Student: How does a small helical binder grip a greasy sheet bordered by charges, covering the nonpolar side chains while satisfying the polar ones? That is the problem posed by this target, a cupin type-1 domain-containing protein from Pseudomonadota.

The target sequence is: MAAALWFTTARLTIHLSQNDNADGLTLIEHHMAQGFAVPLHVHQDEDESFYILQGEVRMQIADEVRRLTPGDAITVPGGTPHSFRVVSPEARFLSMTTGGFEAMIRSLARPAETEGLPPQAEPTDAEVAALVAACAAHGIAFQGPAVA

The starting 70-residue minibinder is: QELSPEEQITAAEYALFFRANYFERQYRRIKDASGDGDGDEEEAEELYKRYMDTYNFLQEQLEKLKEELR

In silico complex, binder last:
Amino acid sequence: MAAALWFTTARLTIHLSQNDNADGLTLIEHHMAQGFAVPLHVHQDEDESFYILQGEVRMQIADEVRRLTPGDAITVPGGTPHSFRVVSPEARFLSMTTGGFEAMIRSLARPAETEGLPPQAEPTDAEVAALVAACAAHGIAFQGPAVA
Amino acid sequence: QELSPEEQITAAEYALFFRANYFERQYRRIKDASGDGDGDEEEAEELYKRYMDTYNFLQEQLEKLKEELR
């Protein structure tokens, strides 16, 4: 049973660690509440794919905005700006990456303290700064606000 | 928090699909960057061998999982 993590206001489970396979692949399950959003950002050294299990996600990829629902999949090539927002009461999706994302997650995440999502609170300035720094250390740069 | 049995099959299929696409992109980048030769071909061949060594095994494990969950 993979241990669940709390990362920002999401609950994550790393089902396959890049450290446990020869191809360096990471598979993560994400569980998020309504309104969860990731600002516009770029992964410099990895592709990031998404497969929606539950709920609805609005995703911006470059200049396009798409609505993703269960069964939808999309891959964002490295170097391509993207953002997303959970627009349903909750959402769950799988992601796969090959570079620094898992290490960034592990540098800031903490063991989940309960079965559910972490407290849903606005991040402090210090938490935002820590996220930006951890992302930068792992090849991920923020470029703007999340899709509305 | 826990993947259902159907979601476990989905996750495995998704992982294999992502891996195949990732390998093809990396292989293509190496081949397209090469104007000449043996070094780039050697890198591409190593990547291909690593991909193939595990692909058949993973495909077999996926089929076993699908049979167990039917």
């Amino acid at each position: 049973m993979a241990a669940a993590l709390w990362f920002t206001t999401a609950r994550l489970t790393i089902h396959l660690s890049q450290n446990d396979n020869a191809d360096g692949l990471t598979l993560i399950e994400h569980h998020m509440a309504q309104g969860f959003a990731v600002p516009l950002h770029v992964h410099q050294d990895e592709d990031e794919s998404f497969y929606i299990l539950q709920g609805e996600v609005r995703m911006q990829i470059a200049d396009e905005v798409r609505r993703l629902t269960p069964g939808d999949a999309i891959t964002v090539p490295g170097g391509t700006p993207h953002s997303f927002r959970v627009v349903s009461p909750e959402a769950r999706f799988l992601s796969m990456t090959t570079g620094g994302f898992e290490a960034m997650i592990r540098s800031l995440a903490r063991p989940a303290e309960t079965e559910g999502l972490p407290p849903q609170a606005e991040p402090t300035d210090a938490e935002v700064a820590a996220l930006v720094a951890a992302c930068a250390a792992h090849g991920i740069a923020f470029q703007g606000p999340a899709v509305a | 928090q826990e993947l259902s049995p159907e979601e476990q099959i989905t996750a495995a299929e998704y992982a294999l699909f992502f891996r195949a696409n990732y390998f093809e992109r990396q292989y293509r980048r190496i081949k397209d960057a090469s104007g000449d030769g043996d070094g780039d071909e050697e890198e591409a061949e190593e990547l291909y061998k690593r991909y193939m060594d595990t692909y058949n095994f993973l495909q077999e494990q996926l089929e076993k999982l699908k049979e167990e969950l039917r």

Tutor: Shape and charge both have to match. All the structures and outcomes we discuss are computed estimates, and none has been measured.

Student: In the first trial, does Ala15Pro bind more poorly than the start, as my colleague thinks?

Tutor: Yes, predicted binding is far poorer. The binder's Ala15 rests against the target's Met96, whereas the variant has no reliable docking arrangement. Proline lacks a backbone NH and probably disrupts the first helix. The start remains the reference, our best design so far.

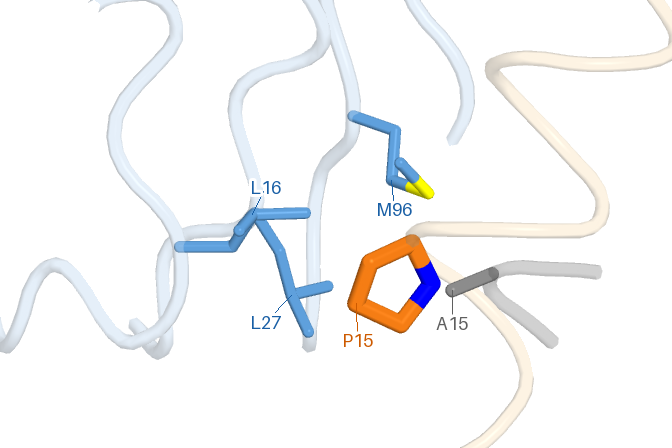
Ala15Pro overlaid on the earlier pose, with the old side chain gray, the new one orange, and target Leu16, Leu27 and Met96 blue. Dashes in these pictures mark polar contacts in a single prediction; some don't hold up in repeat predictions, and the text doesn't count them.

Student: What happens to affinity with Gln1Ser?

Tutor: Predicted affinity rises, making this the reference. Gln1 leans on the target's Arg11, while serine hydrogen-bonds to the target's Glu29. The binder's Glu2 gains a salt bridge to Arg11 and a backbone hydrogen bond with Glu29, despite their like charges. The smaller residue may let its neighbour settle in.

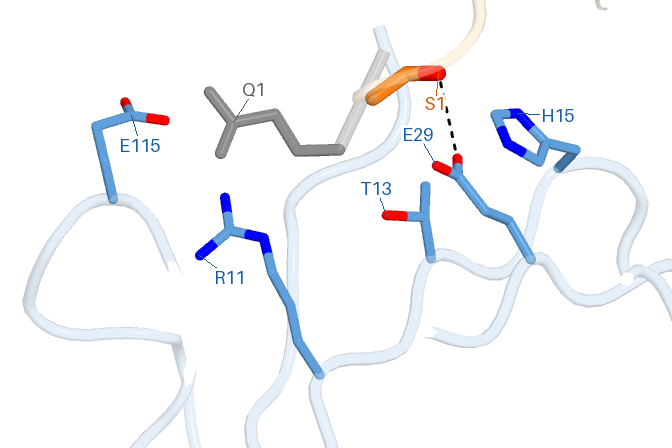
Gln1Ser with target Arg11, His15 and Glu29.

Student: Tell me if Leu3Trp compromises binding.

Tutor: Yes, severely, in the prediction. Leu3, in the binder's opening loop, lies against the target's His15 and Glu29. With tryptophan the binder cannot be placed with confidence, perhaps because the indole is too bulky.

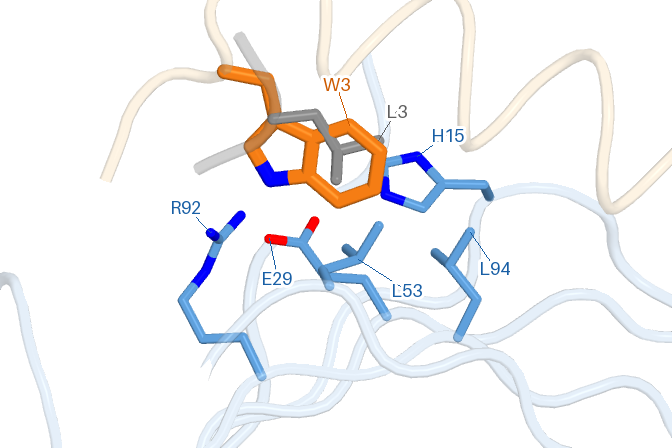
Leu3Trp overlaid on the earlier pose, near target His15, Glu29 and Arg92.

Student: What is the impact of Thr10Ile + Tyr27Lys on binding strength?

Tutor: Computed strength decreases. Either residue at position 10 touches the target's Tyr51, and neither at 27 makes lasting target contact. The binder's Glu2 loses a salt bridge to the target's Arg92, but the contacts don't reveal which substitution is responsible.

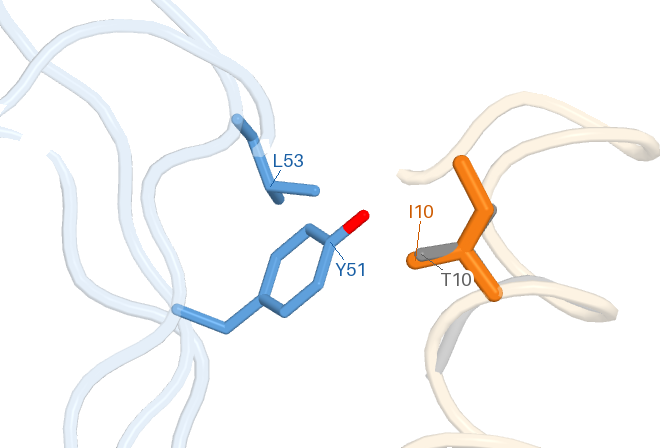
Thr10Ile beside target Tyr51 and Leu53.

Student: Does Glu7Leu + Tyr14Trp + Arg19Lys give better affinity than the reference?

Tutor: No, far poorer affinity is predicted, with no dependable bound structure. In the reference, Glu7 and Arg19 form salt bridges with the target's Arg92 and Asp23 respectively, and Tyr14 nestles among its Leu27, Tyr51, Leu94 and Met96. Removing a charge or enlarging the ring could each hurt, but this trial cannot separate the substitutions.

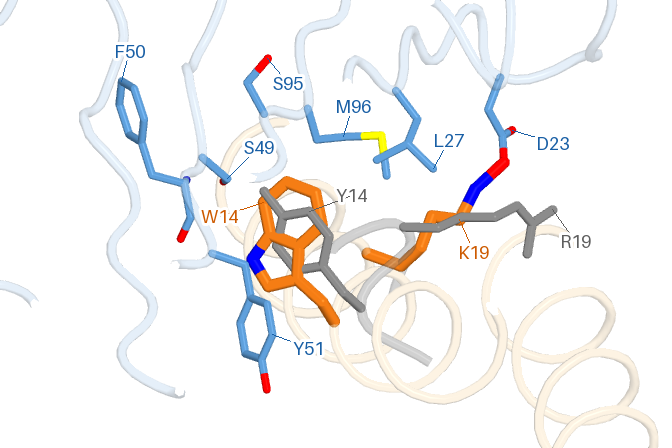
Tyr14Trp and Arg19Lys with target Asp23, Leu27, Tyr51 and Met96.

Student: Is Tyr14Phe an upgrade or a downgrade?

Tutor: Neither; it is a predicted sideways move, so the reference stands. Phenylalanine gives up tyrosine's hydrogen bonds to the target's Ser49 and Met96 backbone but keeps the ring's neighbours, and the binder's Phe18 gains contact with the target's Thr97. The ring seems to matter more than the hydroxyl.

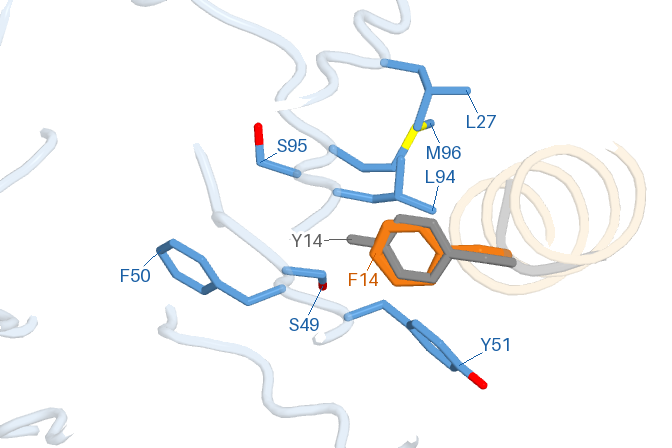
Tyr14Phe among target Leu27, Ser49, Tyr51 and Met96.

Student: My colleague suspects Leu3Ile + Phe18Tyr + Tyr22Ser binds more poorly. Do you agree?

Tutor: Yes, modelled binding is much weaker, and the placement becomes uncertain. In the reference, Phe18 and Tyr22 both cover the target's Leu25 and Thr98, with Phe18 also reaching Ser49 and Met96. Burying a hydroxyl, removing a ring or shifting Leu3's branch point could each spoil the fit.

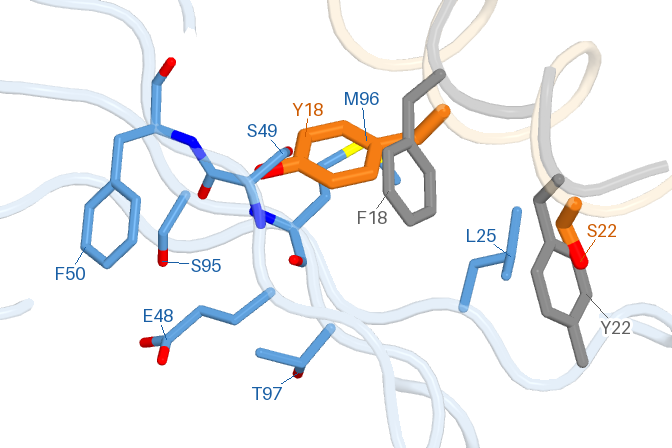
Phe18Tyr and Tyr22Ser overlaid on the earlier pose, near target Leu25, Ser49 and Met96.

Student: What happens to affinity when Tyr14His is introduced?

Tutor: Predicted affinity falls sharply, and no convincing complex emerges. Histidine is smaller and more polar than tyrosine or phenylalanine, so it probably suits the target's Leu27, Leu94 and Met96 poorly.

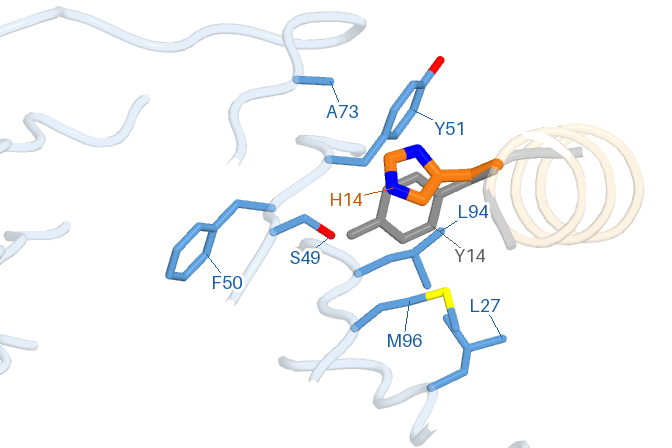
Tyr14His overlaid on the earlier pose, among target Leu27, Tyr51, Leu94 and Met96.

Student: Does Glu2Asp + Ala12Met + Tyr14Phe compromise binding?

Tutor: Yes, it is expected to. Glu2 reaches the target's Arg11, Arg92 and His31, whereas the shorter aspartate only grazes Glu29 and Arg92. Position 12 stays off the interface, and Phe14 keeps the ring contacts without the hydrogen bonds. Since Tyr14Phe alone is neutral, suspicion falls on Glu2Asp, though Ala12Met isn't excluded.

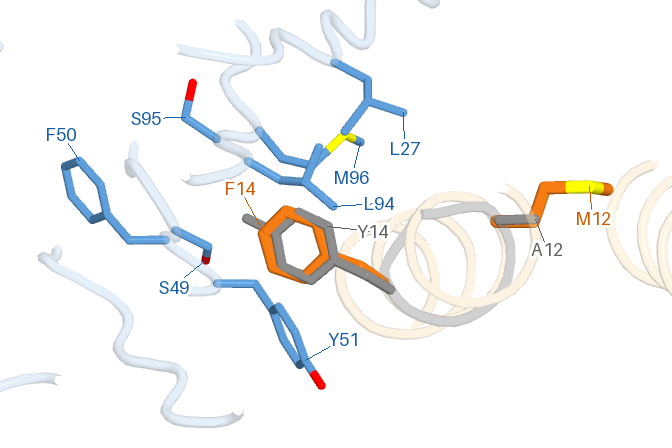
Tyr14Phe and Ala12Met with target Leu27, Tyr51 and Leu94.

Student: Identify the impact of Ala11Phe.

Tutor: Computed binding strength drops steeply. Ala11 sits against the target's Leu94, and the variant finds no trustworthy position. A space that fits a methyl group probably cannot take a ring.

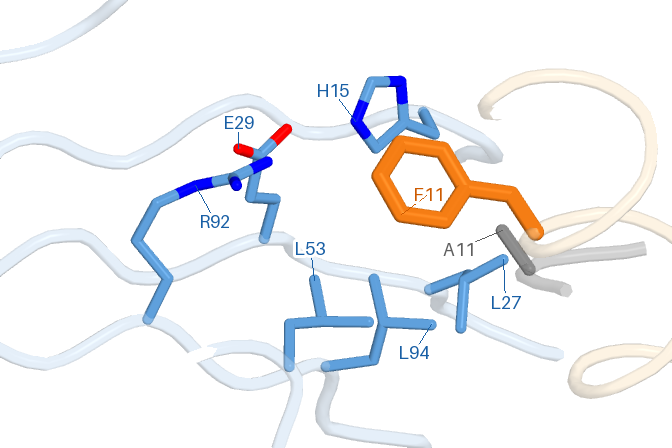
Ala11Phe near target His15, Leu27 and Leu94.

Student: Does Ser1Lys improve on the reference's affinity?

Tutor: No, predicted affinity is far poorer. Serine's hydrogen bond to the target's Glu29 disappears, and lysine merely brushes that residue and Arg11. The binder's Glu2 also loses its hydrogen bonds with the target's Glu29 and His31. A long cation near Arg11 may unsettle the loop.

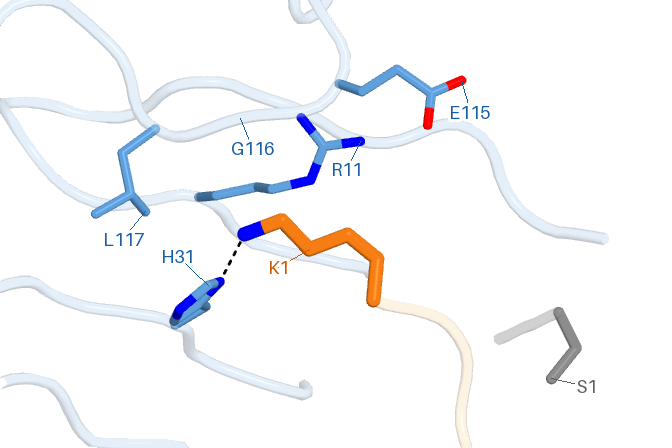
Ser1Lys near target Arg11 and His31, with the old binder overlaid on the new pose.

Student: Upgrade or downgrade for Glu2Ala?

Tutor: A predicted downgrade. Alanine forfeits the salt bridges to the target's Arg11 and Arg92 and the hydrogen bond to His31, scarcely reaching Arg92. The binder's Ala11 also parts from the target's Leu94. In this reference, glutamate appears to help secure the loop.

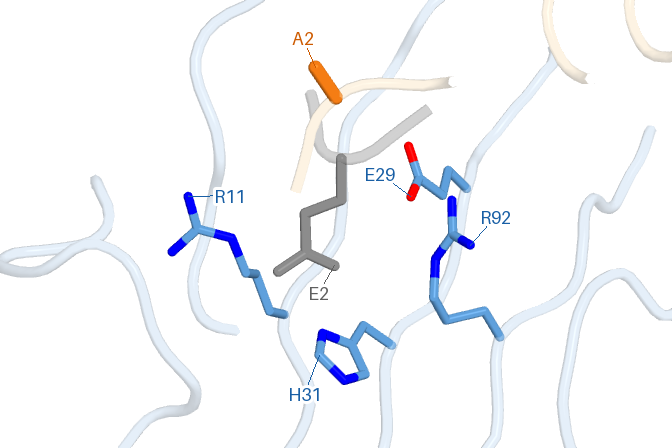
Glu2Ala with target Arg11, Glu29, His31 and Arg92.

Student: Is it true, as my colleague thinks, that Asn21Tyr + Asp40Ala binds more poorly?

Tutor: No, it is predicted to bind more strongly and becomes the reference. Asn21 has no lasting partner, but tyrosine lies against the target's Thr75 and Asp47, hydrogen-bonding to the latter. The binder's Arg25 also settles against Asp47, while Glu2 loses its bridge to the target's Arg92. Position 40 stays clear of the target, so tyrosine's reach is the likelier cause, though it isn't tested alone.

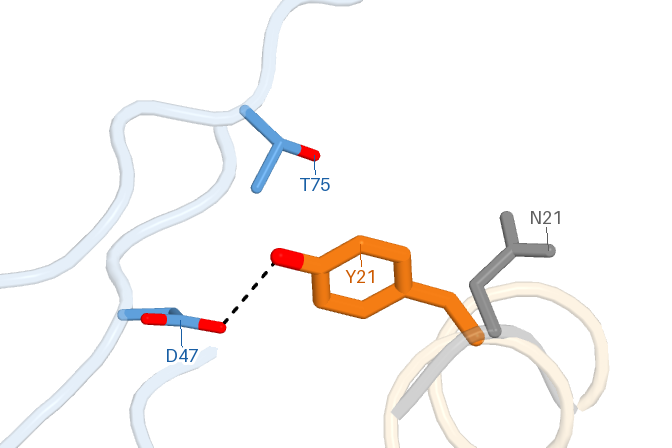
Asn21Tyr beside target Asp47 and Thr75.

Student: What does Thr10Ile + Arg19Ala + Leu58Ile do to affinity?

Tutor: Modelled affinity rises, and all three enter the reference. Ile10 keeps the contact with the target's Tyr51, and Ile58 newly meets its Leu16. Ala19 abandons arginine's salt bridge to the target's Asp23, but the binder's Arg50 now pairs with that aspartate and touches neighbouring Ala22, while the binder's Tyr22 also meets Asp23. Trimming Arg19 may let the second helix approach, although no single substitution can be credited.

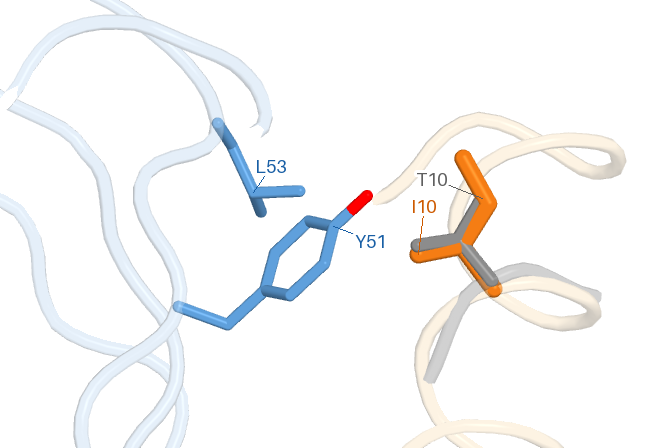
Thr10Ile with target Tyr51 and Leu53.

Student: Tell me if Tyr14Phe compromises binding in this reference.

Tutor: No, predicted binding is about the same, and tyrosine stays. The hydrogen bonds to the target's Ser49 and Phe50 backbone vanish, but the ring keeps its seat, and the binder's Phe18 gains contact with the target's Asp47. Again the hydroxyl looks dispensable.

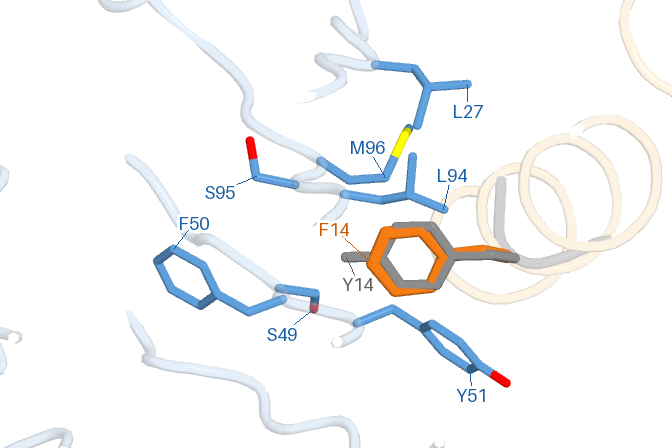
Tyr14Phe among target Ser49, Phe50, Tyr51 and Met96.

Student: How does Glu2Ser + Ala19Glu + Tyr51Phe affect binding strength?

Tutor: Computed strength is essentially unaffected, so the reference stands. Ser2 drops glutamate's links to the target's Arg11 and His31, and Ser1 loses its hydrogen bond. Glu19 presses on the target's Leu25, which alanine only skims, and on the like-charged Asp23. The binder's position 51 hardly reaches Asp23 either way. The contacts don't explain why the losses cost so little.

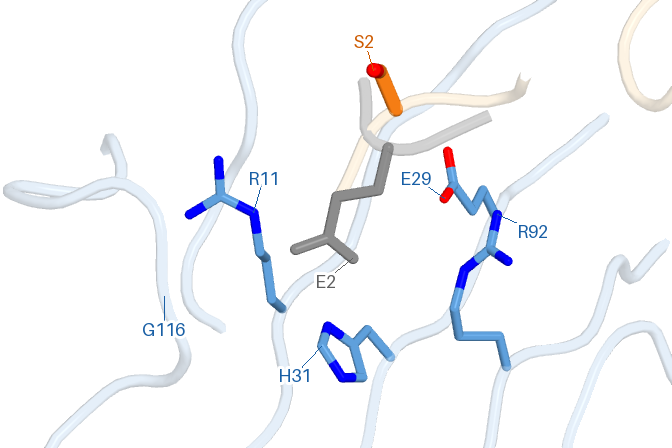
Glu2Ser with target Arg11, Glu29, His31 and Arg92.

Student: Which design is best overall?

Tutor: The one carrying Gln1Ser + Thr10Ile + Arg19Ala + Asn21Tyr + Asp40Ala + Leu58Ile. It is predicted to bind far better than the start, with a confidently modelled interface.

Its sequence is: SELSPEEQIIAAEYALFFAAYYFERQYRRIKDASGDGDGAEEEAEELYKRYMDTYNFIQEQLEKLKEELR

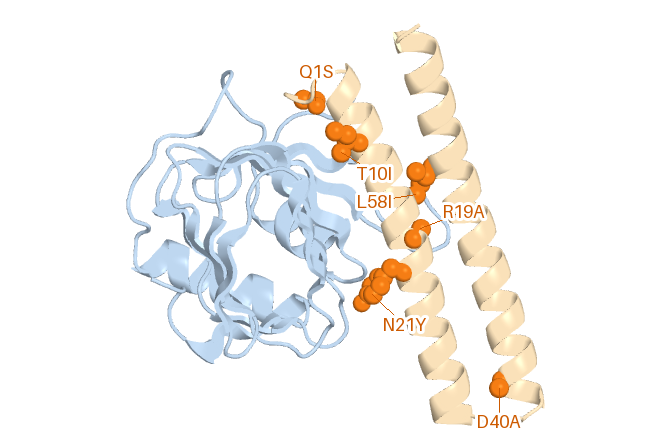
The final complex, with the target pale blue, the binder pale orange, and side chains that differ from the start as orange spheres.

Student: So what does this target want from a binder?

Tutor: The predictions favor a nonpolar helix face centred on tyrosine or phenylalanine at binder position 14. Small alanines at 11 and 15 fit against the target's Leu94 and Met96, while rings at 18 and 22 cover its Leu25 and Thr98.

Around that core, they favor the binder's Tyr21 and Arg25 at the target's Asp47, Arg50 and Thr54 at its Asp23, and nonpolar Phe57 and Ile58 at its Leu16, although none of these is tested singly. In the binder's opening loop they favor small, polar Ser1 and medium-sized Leu3, with Glu2 reaching the target's Arg11 and His31, though one combination tolerates serine there.

They argue against proline at 15, large rings at 3 or 11, histidine at 14 and lysine at 1.